# Side-chain replacements in a minibinder against A7UA95

The target is UniProt protein A7UA95, or possibly one domain of it.

Target sequence: ASLSLLSISDLVPDLQFIFFWMSNAIEILYFIQQKSPAYMQTIELMDDKAGSKESLLSATISANEEAMTILEEVIMYTFQQCVYYITKTLYVVLPGLLDCNPFGTEPSSEQCRRAAGVCVCAVCVMPEAVRRVVSVFQTTSDLLQQYQVHSEIQSQMFAYLFFFTNVSLFNQLIDKGPARGWFQRSRVLQIQASVKILLDWAKGAGHNHLAQKFFAKFCSTVTILASPPQQLSQMSWKALCAEHPSLKPVQLHRILTQYQLMAELGPLPIWQPSSEDEAYIYRTVDLLESFENH

Starting binder: DPKEKVEALLREAERLLEEARKALEEGDFERAIEEAEEAEIKIFQAMYEANMHGTDPEVDWKLYEIQEKAEQILERAEEELKK

Predicted complex (target, then binder):
């Protein structure tokens, strides 16, 4: 099998097909909702000498409910298929954010044009790994706009993509970070800059609120890890929890443990968990996040 | 040369933040955001360069303070644009 088929550009024809049918189903559903009351009223005004009016009204109600149920199922299925293809690609490209150097040399103008299509000044420092991630988000945005997908569905899709990005990066950092050296301060600073590029894309695309909400856990983790020791060592457990509510006690405890190792700090009394949280810092089942958001 | 690179990045970040502060006062919130975000890029680069060439605590603290100032400007400008 060719792993090159995991590029978002290779999946565009399939995504176009799925978005086309999703958009059609939404338009038909909207049409039924808009026209159904008027048609029902026409039936109500009919002369009912033969007694068929109640039967026709009942059949019309049943047909409308059946049609709307089918259309809602089509919309849900096509949404899930879009998400499946997009996240399959995103899963492959996201790990590169943890290993790239956004502070590298500026690419040539020709490389910049080919890599990004629109390589504006901020993009000239964008490493290939970040460009691939941004490309997935940008292509998704372009397709949603091309097919005029309803704004609520667009919001749900990006909410899920930011959630998926959050879980993927957080789990890999926690799980593989010690062995890969990802908790070293120089690496954390590189990750911080790479994350900023994605967040700047989200702001420019009008999705800042979704990124802030659904990408919070990974961003909080990086913020803590990037903090200078003099500043972080003055923040109590309680203050850290208040600043970073997206982090569970076991997760914050693990992050602080890795920070202590890399900064060569001993245990700090100020980082002792509150009595309420003390029982939860050992819940290893809560350490990693689930990709299933309920 | 490495220390000069960090100092040059710091000077450029401070310049951008002063321009962002002026834009904020003038009500040009879009320009304030653009300049503060560019300043953040310079700050992150300076932090990385400083770390690579030996950490000076005074420089680290200054970079942190400038980063906090940039975040404050961004928060204020973005709040005003919501109107």
């Amino acid at each position: 099998a060719s792993l090159s088929l995991l590029s978002i550009s290779d999946l565009v024809p399939d995504l176009q097909f799925i978005f086309f049918w999703m958009s059609n189903a939404i338009e038909i559903l909207y049409f039924i909702q808009q026209k159904s009351p008027a048609y029902m009223q026409t039936i109500e005004l009919m002369d009912d000498k033969a007694g068929s009016k109640e039967s026709l009204l009942s059949a019309t109600i049943s047909a409308n409910e059946e049609a709307m149920t089918i259309l809602e199922e089509v919309i849900m299925y096509t949404f899930q298929q879009c998400v499946y293809y997009i996240t399959k690609t995103l899963y492959v490209v996201l790990p590169g954010l943890l290993d790239c150097n956004p502070f590298g040399t500026e690419p040539s103008s020709e490389q910049c044009r080919r890599a990004a299509g629109v390589c504006v000044c901020a993009v000239c420092v964008m490493p290939e790994a970040v460009r691939r991630v941004v490309s997935v988000f940008q292509t998704t945005s372009d397709l949603l706009q091309q097919y005029q997908v309803h704004s609520e569905i667009q919001s749900q899709m990006f909410a899920y993509l930011f959630f998926f990005t959050n879980v993927s990066l957080f789990n890999q950092l926690i799980d593989k970070g010690p062995a890969r050296g990802w908790f070293q301060r120089s690496r954390v600073l590189q990750i911080q800059a790479s994350v900023k590029i994605l967040l700047d894309w989200a702001k420019g695309a009008g999705h800042n609120h979704l990124a802030q909400k659904f990408f919070a856990k990974f961003c909080s983790t990086v913020t803590i890890l990037a903090s200078p020791p003099q500043q972080l060592s003055q923040m109590s457990w309680k203050a850290l929890c208040a600043e970073h509510p997206s982090l569970k006690p076991v997760q914050l405890h693990r992050i602080l443990t890795q920070y202590q190792l890399m900064a060569e700090l001993g245990p700090l009394p100020i980082w002792q968990p509150s009595s309420e949280d003390e029982a939860y810092i050992y819940r290893t089942v809560d350490l990693l996040e689930s990709f299933e958001n309920h | 040369d490495p220390k000069e690179k960090v100092e040059a990045l710091l000077r450029e970040a401070e310049r951008l933040l002063e321009e962002a502060r002026k834009a904020l006062e003038e009500g040009d919130f879009e320009r304030a955001i653009e300049e503060a975000e560019e300043a953040e890029i310079k700050i992150f680069q300076a932090m990385y360069e400083a770390n690579m060439h030996g950490t000076d605590p005074e420089v680290d603290w200054k970079l942190y303070e400038i980063q906090e100032k940039a975040e404050q400007i961004l928060e204020r400008a973005e709040e005003e644009l919501k109107k």

All structures and binding outcomes here come from computed models of the complex, not from measurements.

## Round 1: E40→M

Introducing E40→M is predicted to lower binding sharply against the starting design, our first reference. On binder helix 2, E40 lies against target K196 and forms a salt bridge with it. Methionine cannot pair with that charge, but the variant finds no reliable placement, so the cause stays uncertain.

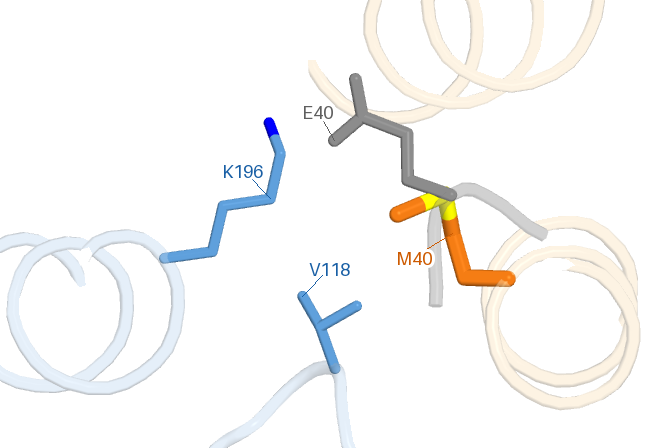
E40→M with target V118 and K196; the old side chain is gray, the new one orange and target residues blue. Each close-up shows one of several predicted models, with close polar atoms joined by dashes; the discussion ignores those that don't recur across predictions.

## Round 2: E40→I

Given E40→I, the model expects improved binding, and this becomes the reference. Isoleucine still rests against target K196, while binder D60 gains a salt bridge to target R185. The bridge from position 40 is therefore dispensable, and a compact, branched side chain may suit lysine's hydrocarbon stem better than flexible methionine.

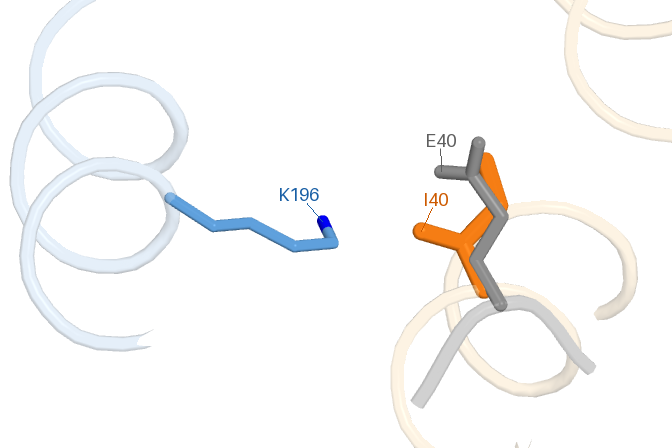
E40→I beside target K196.

## Round 3: M52→L and W61→Y

With M52→L and W61→Y present, the predicted hold stays about the same, and neither is kept. Leucine loses a faint contact with target S186. On helix 3, the smaller tyrosine retains target Q231 but not Q230. New contacts from binder I41 and K42 to target V123 may compensate.

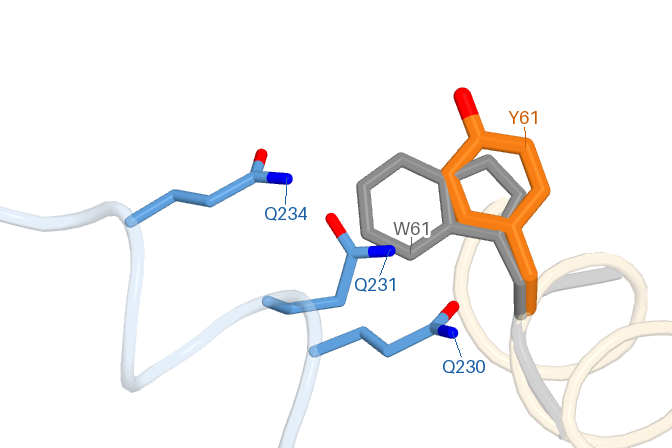
W61→Y with target Q230, Q231 and Q234.

## Round 4: E38→Q and M52→T

Introducing E38→Q and M52→T leaves modelled binding roughly intact, so the reference stands. Neither side chain at binder position 38 engages the target steadily, and threonine only grazes target S186, as methionine does. Both replacements appear peripheral.

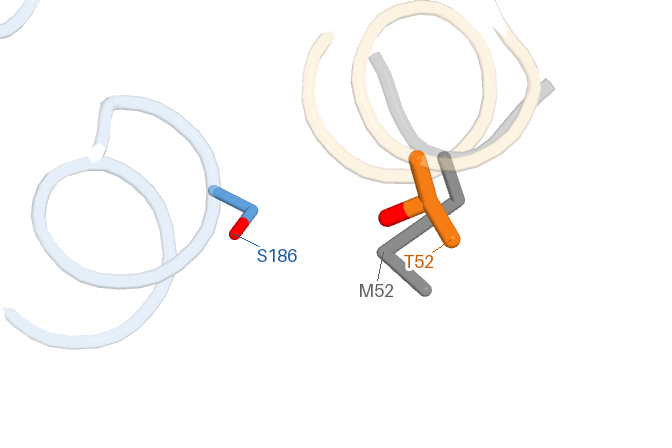
M52→T beside target S186.

## Round 5: Q45→R and M52→E

Given Q45→R and M52→E, binding is expected to improve, and both join the reference. The longer arginine keeps the contact with target loop residue F103 and also reaches target E106, whose opposite charge may attract it. Binder E52 merely brushes target S186. The contacts point toward arginine, but the pair does not isolate its effect.

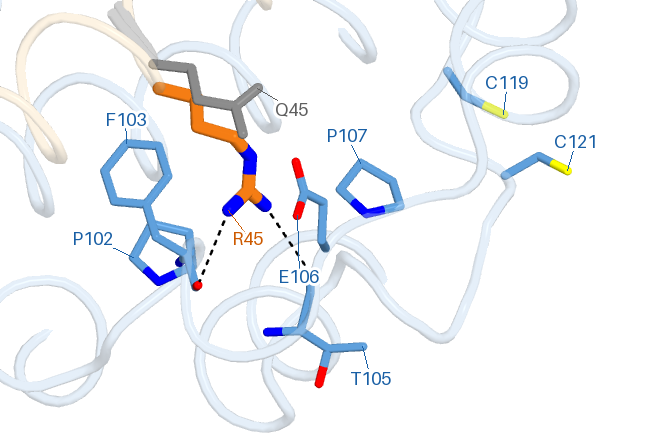
Q45→R among target residues including F103, T105 and E106.

## Round 6: R45→Q and D60→S

Provided R45→Q and D60→S are present, the computed hold loosens greatly, and both are dropped. On helix 3, D60 pairs with target R185 and sits against target P228. The variant docks differently, with Q45 at target F163 and S290, and S60 at target M76 and Q80. Removing both charges may leave the original placement poorly anchored.

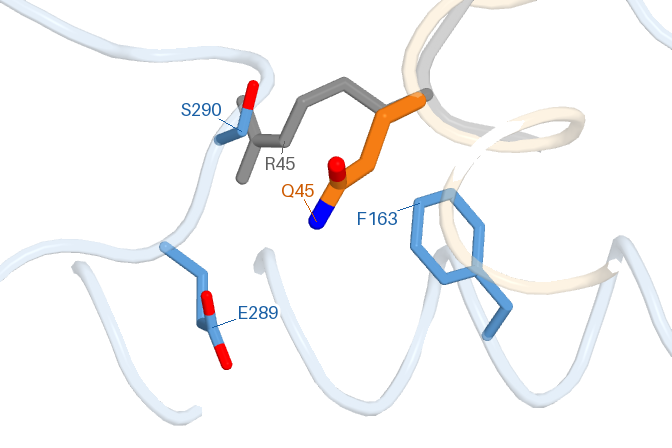
R45→Q near target F163, E289 and S290, with the old binder overlaid on the new pose.

## Round 7: E37→T and R45→Q

Introducing E37→T and R45→Q lowers predicted binding steeply, so the reference stays. Binder E37 bridges to target K203 despite lying near the like-charged target D200. Threonine removes that repulsion but also the bridge, and Q45 no longer reaches target E106. The binder shifts, parting D60 from target R185. Either replacement could contribute.

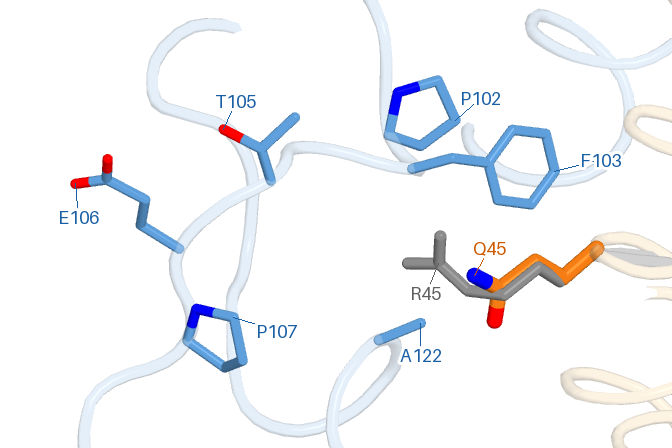
R45→Q with target residues including F103, E106 and A122.

## Round 8: R45→Q and Y64→G

Given R45→Q and Y64→G, the model expects greatly diminished binding, and the pair is discarded. On helix 3, Y64 lies against target P228 and Q231 and hydrogen-bonds to the latter. Glycine removes the ring and may destabilize the helix. No dependable docking remains, and the effect cannot be separated from losing R45.

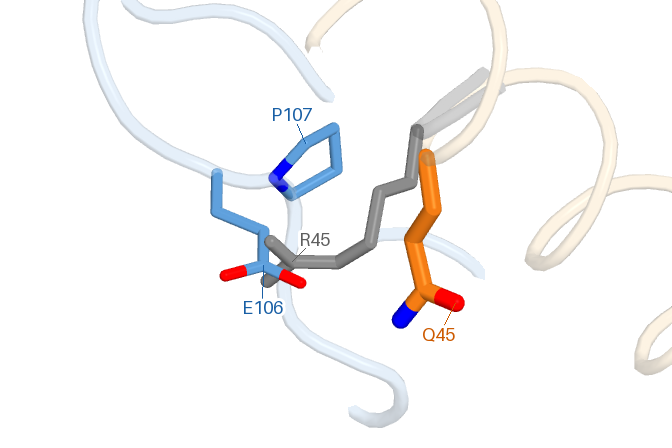
R45→Q near target E106 and P107, with the old binder overlaid on the new pose.

## Round 9: K5→H and F44→L

With K5→H and F44→L present, the predicted grip holds about steady, and neither is adopted. Position 5, on helix 1, has no lasting target contact either way. On helix 2, leucine touches the same target residues as phenylalanine (F103, Q192, A193 and K196), suggesting that this patch does not require an aromatic ring.

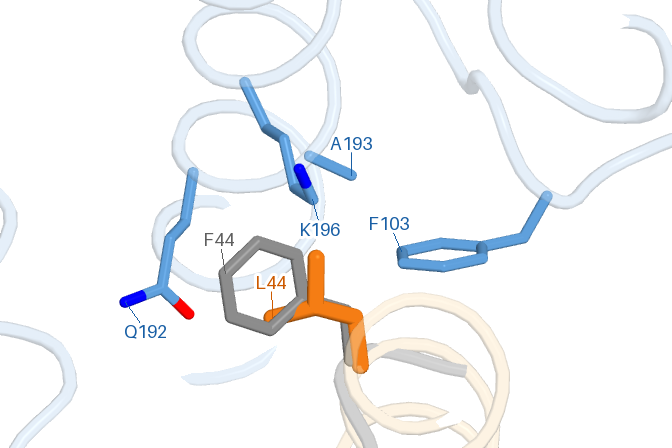
F44→L with target F103, Q192, A193 and K196.

## Round 10: F44→M, N51→E and W61→L

Introducing F44→M, N51→E and W61→L is predicted to raise binding greatly, and all three enter the reference. Methionine preserves the packing at position 44. Binder E51 keeps asparagine's contacts with target R185 and L189, reaches target S186, and adds a salt bridge to R185. Nearby, binder E52 gains a hydrogen bond to S186.

Leucine, meanwhile, gives up most of tryptophan's contact with target Q230 and Q231. The added charge pair is a plausible source of the gain, but credit belongs to the trio.

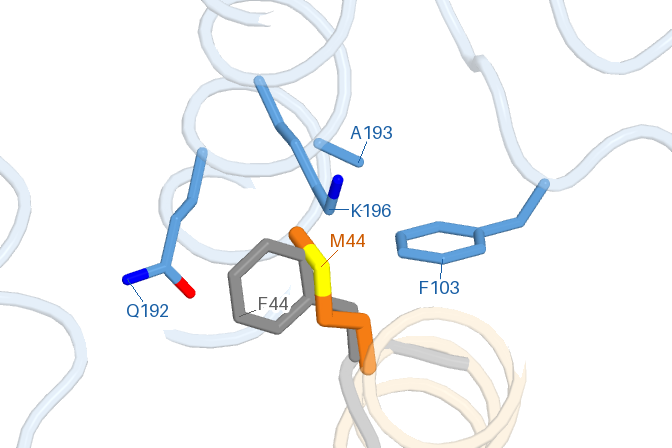
F44→M with target F103, Q192, A193 and K196.

## Round 11: L74→Q

Given L74→Q, expected binding is essentially unaltered, and the reference keeps leucine. Either side chain at this helix 3 position only skims target K203, which may be why polarity matters little here.

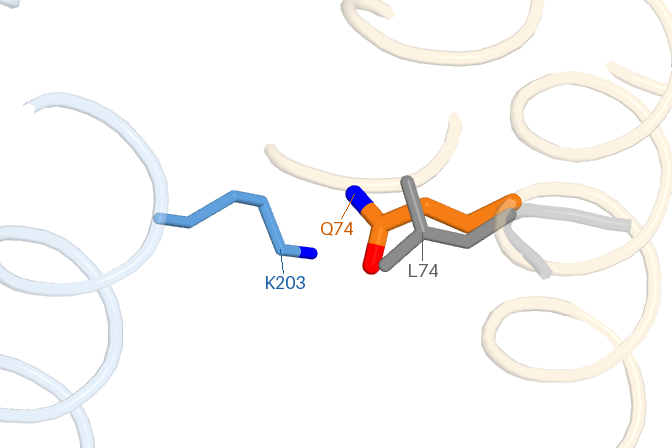
L74→Q beside target K203.

## Round 12: M44→K and P57→T

Provided M44→K and P57→T are present, the modelled hold loosens drastically, and neither is retained. Lysine would put a charge against target F103 and A193, close to the positive K196. Threonine replaces a helix 3 proline that rests on target Q230. Either could hurt, and the predicted complex is too uncertain to say which.

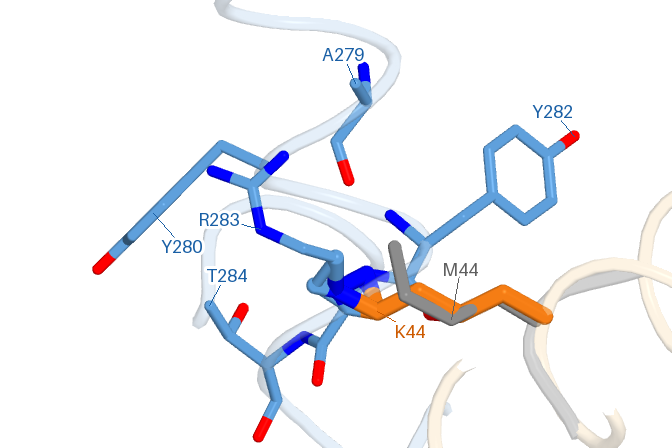
M44→K near target Y280, Y282 and R283, with the old binder overlaid on the new pose.

## Round 13: M44→D and E51→N

Introducing M44→D and E51→N lowers computed binding severely, leaving the reference unchanged. Short, charged aspartate probably cannot reproduce methionine's nonpolar packing, even with target K196 nearby, and asparagine cannot form a salt bridge with target R185. With no trustworthy placement, both explanations remain inferences.

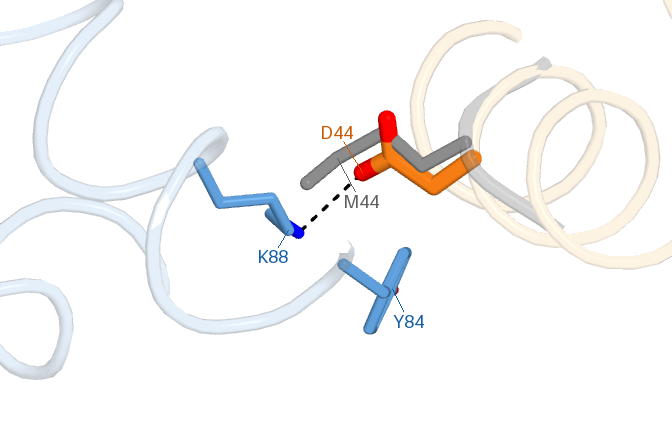
M44→D near target Y84 and K88, with the old binder overlaid on the new pose.

## Round 14: D60→E

Given D60→E, the model expects diminished binding, so aspartate stays. Glutamate still pairs with target R185 but loses contact with target P228, and binder E51 loses its own bridge to R185. The extra methylene may prevent the two acids from sharing one arginine.

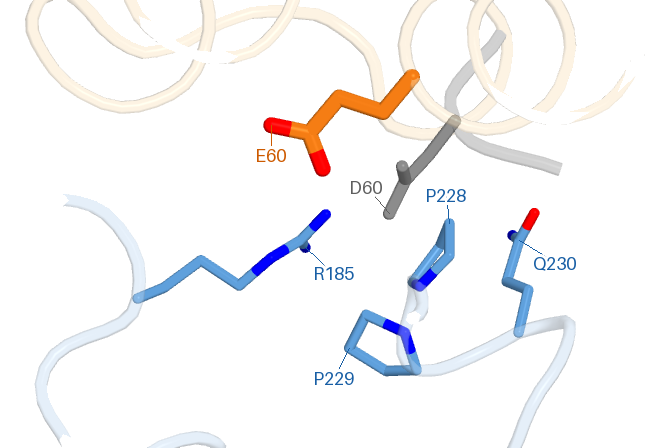
D60→E with target R185, P228, P229 and Q230.

## The overall best design

The round 10 design is predicted to bind far better than the start. It carries E40→I, F44→M, Q45→R, N51→E, M52→E and W61→L.

Final binder: DPKEKVEALLREAERLLEEARKALEEGDFERAIEEAEEAIIKIMRAMYEAEEHGTDPEVDLKLYEIQEKAEQILERAEEELKK

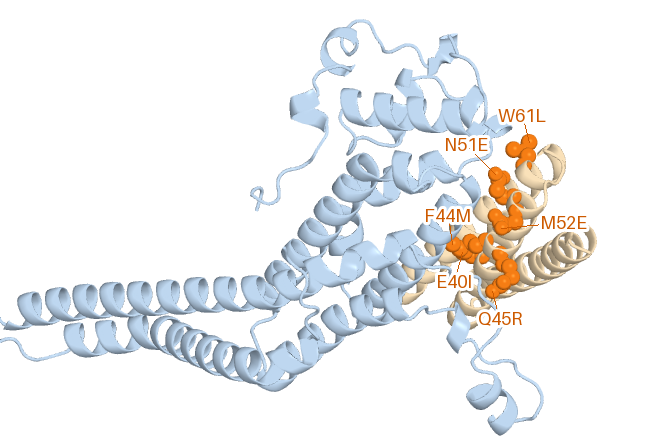
The final complex, with the target pale blue, the binder pale orange and side chains changed from the start as orange spheres.

## What this target wants

The predictions favor a nonpolar center on binder helix 2: isoleucine at 40 against target K196, and methionine, phenylalanine or leucine at 44 against target F103 and A193. Binder M47 covers target L189 and binder Y48 hydrogen-bonds to target Q190, though neither is varied here.

Around that center, they favor binder E51 and D60 sharing target R185, E37 and E78 pairing with target K203, R45 at the target's F103 loop, E52 at target S186, and Y64 against target P228 and Q231. Much of this support comes from combined replacements or contacts alone. Binder positions 5, 38, 61 and 74 appear tolerant of the changes tried.

The predictions argue directly against methionine at 40 and glutamate at 60. Paired replacements also suggest avoiding a charge at 44, glycine at 64, and neutral side chains at 37 or 60.